The target is a muconolactone isomerase domain-containing protein from Intrasporangiaceae.

Target sequence: MKVLAISSNIGDTSALLADEAAEVDDLVRRGIALQVLVKADWSGAALLLEVPDLETARATVVALPIAAHGLTRFELTPVVEVPTPGSGDAGRAAEPRGHAG

Starting minibinder sequence: SRRERLFAQIDKERKKILALLKKPLKKNKKAQKIIKEAEKMAERAKNDLFLAAATGPLLHFIVNKYSGEISEKDKEKLLKGIDKVFELIEAAN

The two are predicted to dock like this:
């Protein structure tokens, strides 16, 4: 199933950015994170997850360094893809973005 | 290989950008903390396309957030360097 995970930072995440990016990279390599977006003001991120269920999505994001330190909160929304004309595969999951938390 | 050359060029451009950022922001502790994280990401990114790509948006964010502390001449150089990094990442993709 696909889950849209959107984070909103509630503390200073700057000391964890490199560790967060490394863990998100692992999710991308494993096919768990299909897309990674960072909010333009770096106040949070959006991850499109491919997971078996919502419980797995929650366990995945709360284990990320910023969330594990209590510095961000994720909102999880199960989603289904609506096909769009000409898009086919809306890009490869390895988008060039760091996770802000 | 072509991919290895592109990664080496990306690494070179990122180091230039980080050096240009450190000087005007030297006394800004918050900025130095984020720059340090960008350096950690860049070091981990030497053979990883996702991590290499992630440094570009972070560098762009630093330039925009602290733009009042950076001269317009330095900002122009920084933004041109960041555009070059995005170009190289696209070529390596």

Nothing here has been measured: the structures and all effects on binding are computed predictions.

What does A54L do on the binder's third helix? The starting design has no reliable placement on the target, so Ala54 has no contacts to report.

Prediction: The variant is expected to be a much stronger binder and becomes the parent sequence, on which further mutations are made. Leu54 rests against the target's Ala21, Trp42 and Gly98. Its larger hydrophobic side chain probably anchors the helix by filling space that alanine leaves empty.

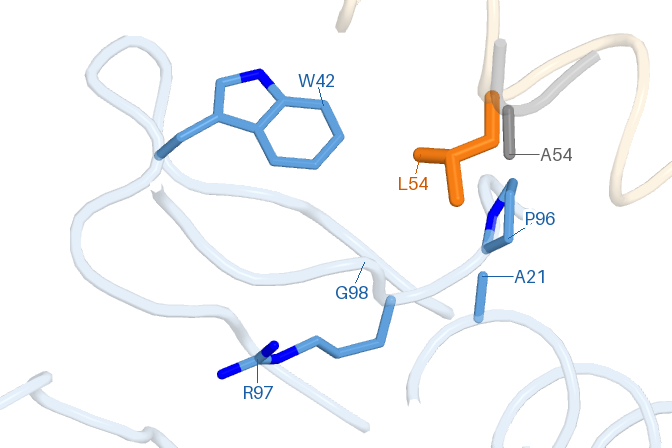
A54L near target Ala21, Trp42 and Gly98, with the old side chain gray, the new one orange and target residues blue. Throughout, dashed lines are the polar contacts of just the one model drawn; the discussion ignores those that don't recur across predictions.

How does E37W fare on the second helix? Binder Glu37 lies against target Ala15 and Leu17 and hydrogen-bonds to the backbone of Leu17 and Ala18.

Prediction: It is predicted to bind far worse, and the parent sequence stays. No dependable binding arrangement remains. A carboxylate suits the exposed backbone NH groups at the start of a target helix, and tryptophan presumably cannot fill that role.

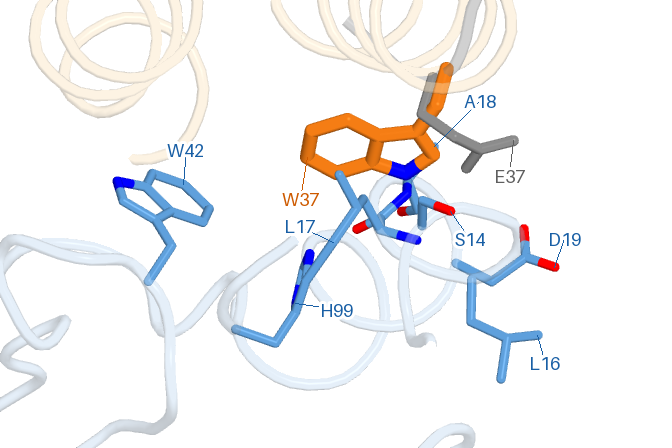
E37W overlaid on the parent's pose, with target Leu16, Leu17, Ala18 and Asp19.

What happens with I34N, which puts a polar amide where the second helix's Ile34 touches target Ser14?

Prediction: This mutation is predicted to be very damaging and is discarded. Asn34 forms a hydrogen bond to Ser14, but that bond competes with water and may not repay the loss of hydrophobic packing. Asparagine also tends to destabilize helices.

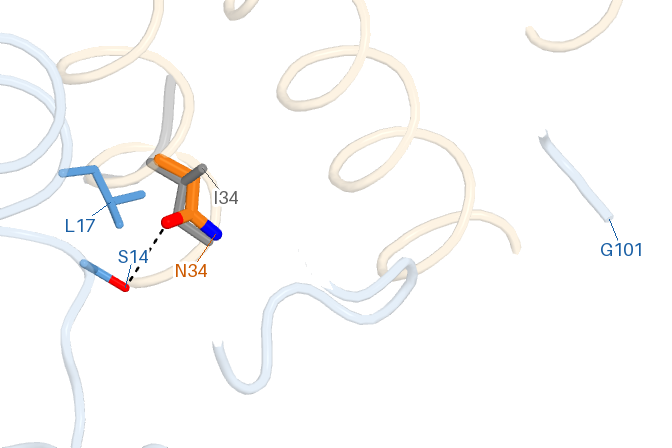
I34N beside target Ser14 and Leu17.

Does A52S matter, given that Ala52, on the binder's third helix, makes no lasting contact with the target?

Prediction: The variant is predicted to bind better, so A52S joins A54L in the parent sequence. Ser52 has no steady partner on the target either, and the contacts do not explain the gain.

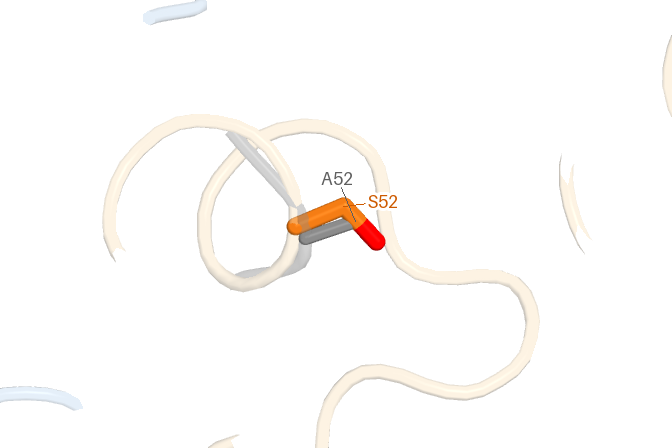
A52S, with no target residue near enough to be drawn.

What follows from L51R? Binder Leu51, on the third helix, sits against target Ala21 and the acidic Asp25.

Prediction: A much weaker binder is expected, and Leu51 is retained. The variant has no reliable pose. Although arginine could in principle pair with Asp25, this spot seems to need a hydrophobic side chain that fits against Ala21.

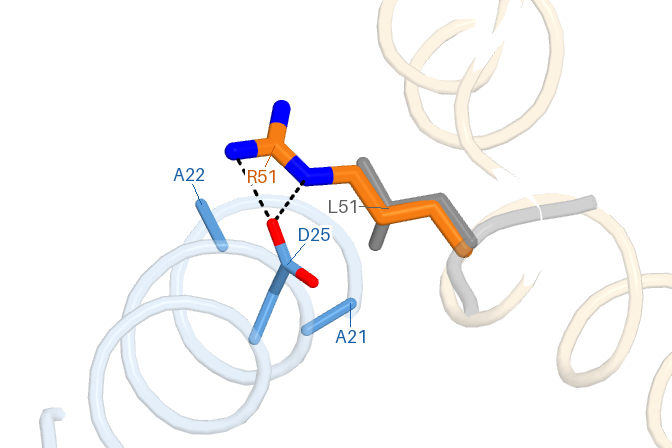
L51R near target Ala21, Ala22 and Asp25.

What does F50I do next door? The ring of binder Phe50 lies across target Val24, Asp25 and Val28 on a helix and Val36 on a strand.

Prediction: The variant is predicted to bind far worse and is set aside. Ile50 keeps Asp25 and Val28 but misses Val24 and Val36, while binder Leu54 loses target Trp42. Hydrophobicity alone appears insufficient without the ring's reach.

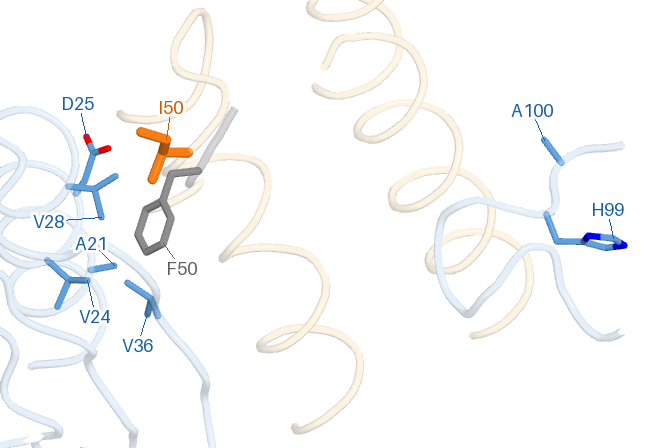
F50I with target Val24, Asp25, Val28 and Val36.

And F50H, which offers a different aromatic ring to the valine-rich patch that binder Phe50 covers?

Prediction: This too is predicted to be highly damaging, so Phe50 stays. His50 holds only target Val28. Its smaller, polar ring is probably a poor match for the valines.

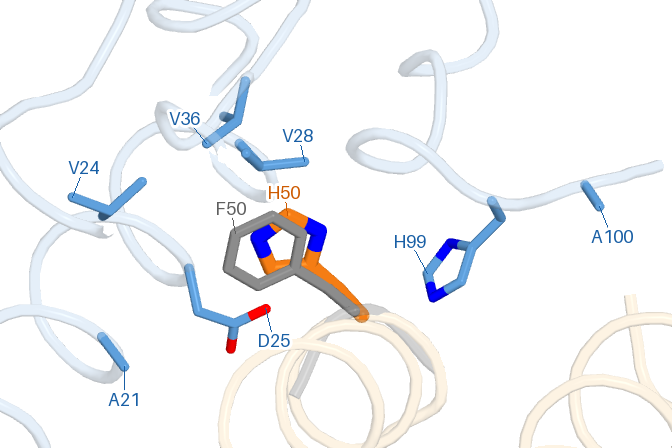
F50H facing target Val24, Val28 and Val36.

How does L51I behave, exchanging binder Leu51 for its isomer against target Ala21 and Asp25?

Prediction: It is expected to be a weaker binder and is not kept. Ile51 touches Asp25 but loses Ala21, suggesting that branching nearer the backbone spoils the fit. New contacts from binder Ile34 to target Leu17 and from binder Arg44 to target Ala22 apparently do not compensate.

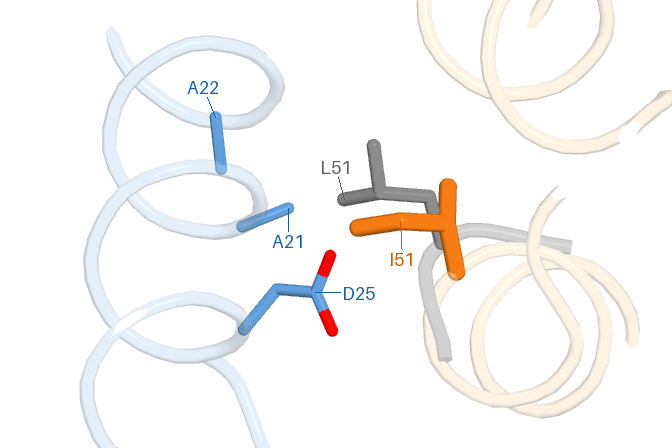
L51I beside target Ala21, Ala22 and Asp25.

What about F50L, which places leucine where binder Phe50 meets target Val24, Asp25, Val28 and Val36?

Prediction: Far worse binding is predicted, leaving the parent sequence unchanged. Like isoleucine, Leu50 reaches only Asp25 and Val28. Binder Leu54 again loses target Trp42, although binder Glu37 gains target Ser14. The phenyl ring may help seat the rest of the helix as well as cover its own patch.

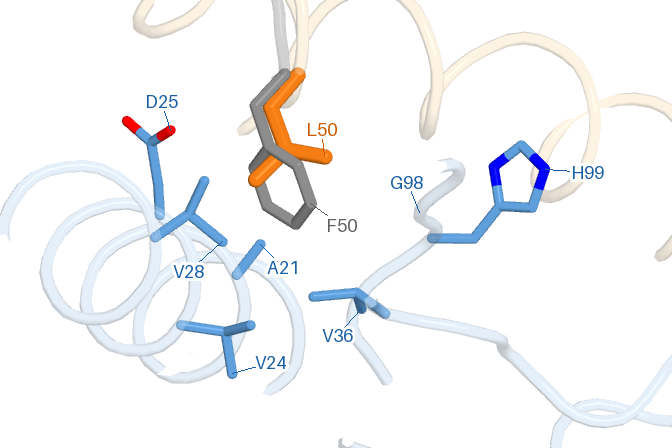
F50L near target Val24, Asp25, Val28 and Val36.

What is the effect of E37M? A flexible, uncharged chain replaces binder Glu37, which touches target Ala15 and Leu17 and bonds to the backbone of Leu17 and Ala18.

Prediction: The variant is expected to be a much weaker binder and is dropped. Met37 fits against Ala15, Leu17 and Ala18, but the hydrogen bonds are gone. They seem to matter more here than nonpolar contact does.

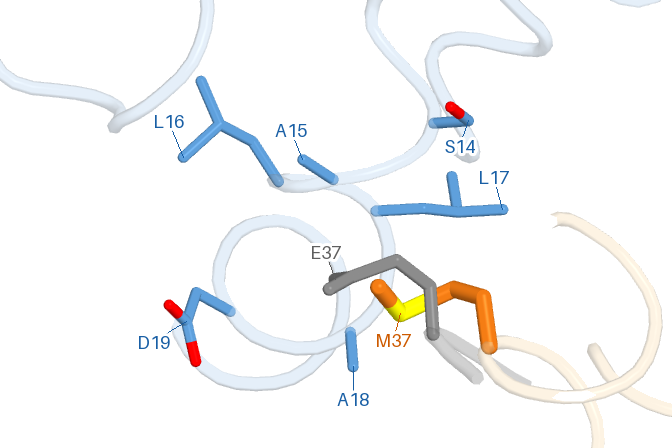
E37M with target Ala15, Leu17 and Ala18.

What does P57N bring to the third helix, where binder Pro57 only grazes target Trp42?

Prediction: The mutation is predicted to be advantageous and enters the parent sequence. Asn57 likewise just brushes Trp42, but binder Leu58 now meets target Leu17. Removing proline restores a backbone NH, which may let the helix settle so that the neighboring leucine engages.

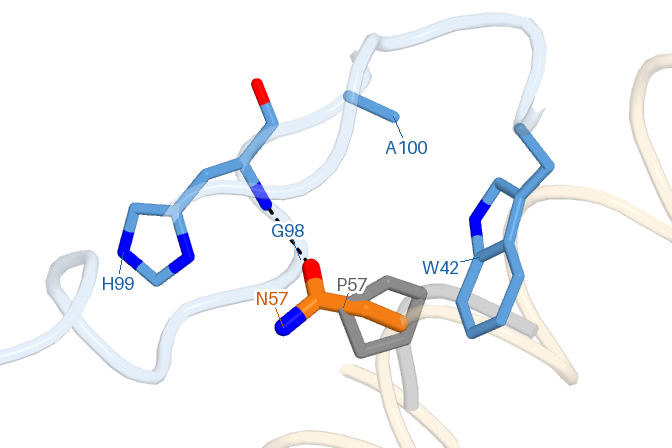
P57N near target Trp42, Gly98 and His99.

How does H60T play out farther along that helix, where binder His60 has no consistent target contact?

Prediction: It is predicted to be tolerated, with binding about the same, and is not adopted. Thr60 also lacks a steady target partner, which probably explains the indifference.

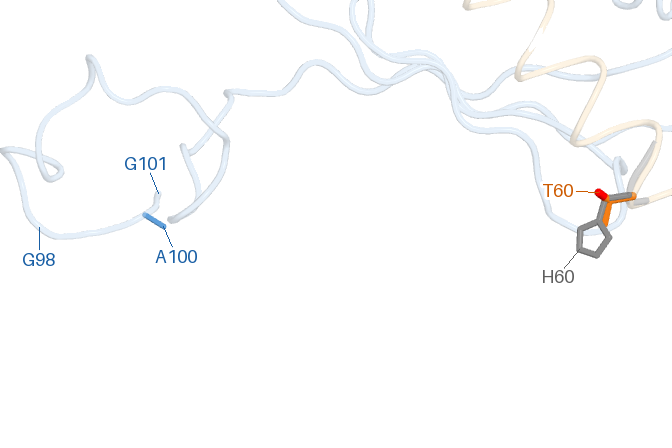
H60T with target Gly98, Ala100 and Gly101.

What happens when F50A trims binder Phe50 to a methyl group opposite target Val24, Asp25, Val28 and Val36?

Prediction: The variant is predicted to bind much worse, and Phe50 remains. Ala50 only skims target Asp25 and Arg97, the binder shifts, and its Arg44 picks up target Ala22. As with the other replacements here, the likely cost is lost coverage of the valines.

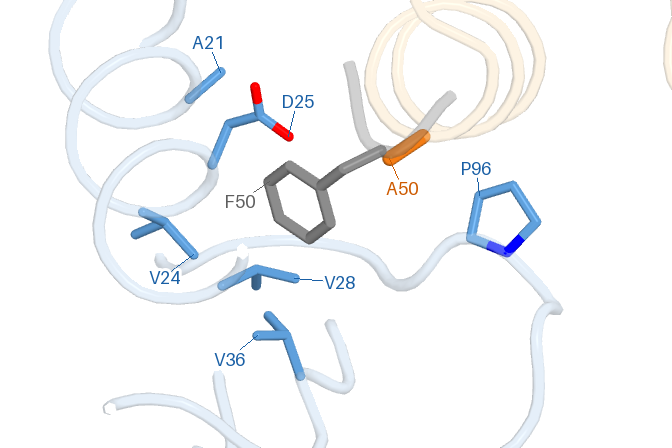
F50A opposite target Val24, Asp25, Val28 and Val36.

How does F61R fare, bringing a positive charge to the place where Phe61, on the binder's third helix, leans on target Asp41 and Trp42?

Prediction: It is predicted to be severely damaging and is rejected. The binder can no longer be placed with confidence. Any attraction to Asp41 seems unable to replace the ring's packing.

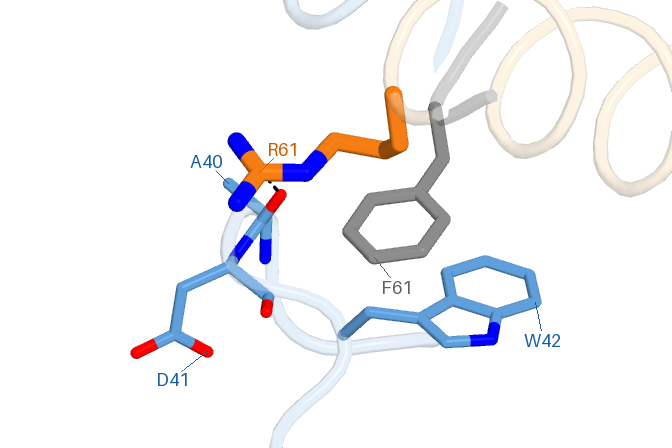
F61R beside target Ala40, Asp41 and Trp42.

Does E90D make a difference? It shortens Glu90, an acidic residue on the binder's fourth helix with no persistent target contact.

Prediction: Binding is predicted to be essentially unchanged, and the parent sequence keeps Glu90. Asp90 makes no lasting contact either and preserves the charge, so the interface probably feels little.

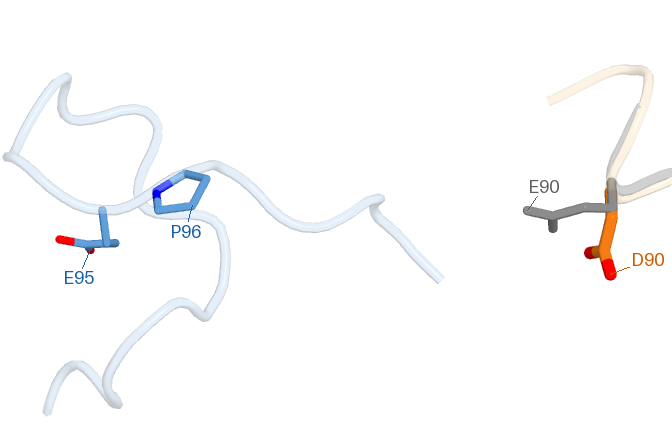
E90D with target Glu95 and Pro96.

What of F61I, which keeps a hydrophobic side chain where binder Phe61 meets target Asp41 and Trp42?

Prediction: A far weaker binder is expected, so Phe61 stays. Ile61 retains Trp42 but loses Asp41. Together with the arginine result, this suggests that the site favors a broad, flat, nonpolar ring.

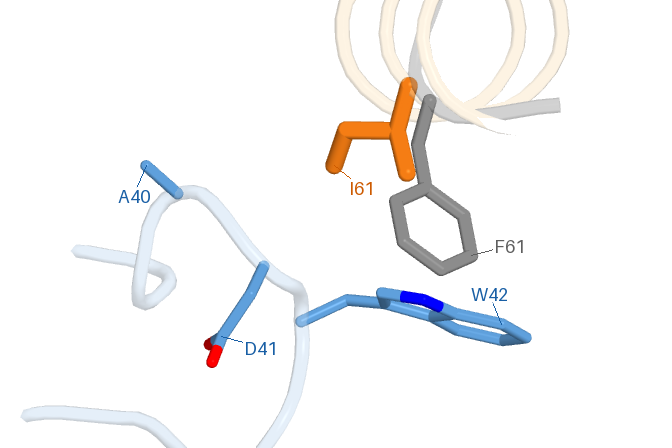
F61I near target Ala40, Asp41 and Trp42.

How does E37M behave now that the parent sequence carries P57N? Binder Glu37 still touches target Ala15 and Leu17 and bonds to the backbone of Leu17 and Ala18.

Prediction: It is again predicted to bind far worse and is not carried forward. Met37 contacts Ala15 and Leu17 without hydrogen bonds, the pose moves, and binder Lys40 loses target Ala18. The glutamate's bonds plausibly hold the second helix in register.

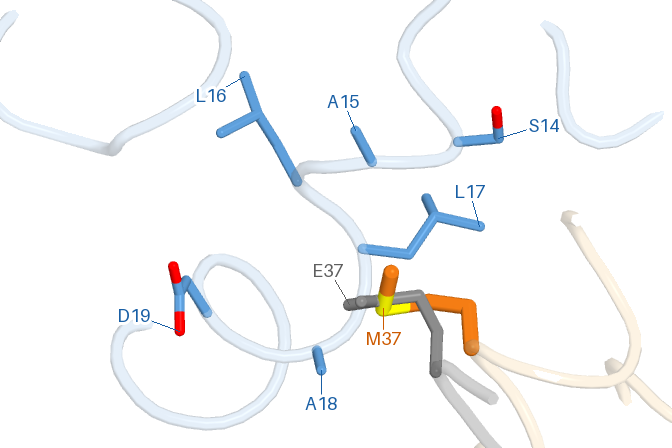
E37M beside target Ala15, Leu16, Leu17 and Ala18.

The best design overall is A54L+A52S+P57N, which has a confidently modelled interface and is predicted to bind far better than the start.

Final sequence: SRRERLFAQIDKERKKILALLKKPLKKNKKAQKIIKEAEKMAERAKNDLFLSALTGNLLHFIVNKYSGEISEKDKEKLLKGIDKVFELIEAAN

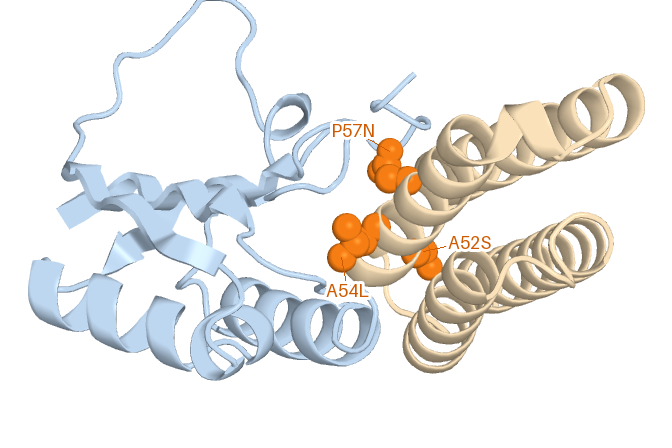
The final complex, with the target pale blue, the binder pale orange and side chains that differ from the start as orange spheres.

What, then, does this target want from a binder? The predictions favor a closely fitted hydrophobic face on the binder's third helix. That means phenylalanine at 50 over target Val24, Val28 and Val36, leucine at 51 against Ala21 and Asp25, leucine at 54 between Ala21 and Trp42, and phenylalanine at 61 against Asp41 and Trp42. On the second helix they favor isoleucine at 34 and glutamate at 37, the latter bonded to the target backbone at Leu17 and Ala18. Serine at 52 and asparagine in place of proline at 57 appear to help indirectly.

In the final model, binder Met41 and Leu58 also cover target Leu17, and binder Lys33, Arg44 and Asp48 form salt bridges with target Asp12, Asp19 and Arg29, respectively, though no variant tests these positions. The predictions argue against shrinking either phenylalanine, changing the branching at 51, giving up the carboxylate at 37, or putting arginine into the hydrophobic face merely because a target aspartate lies nearby.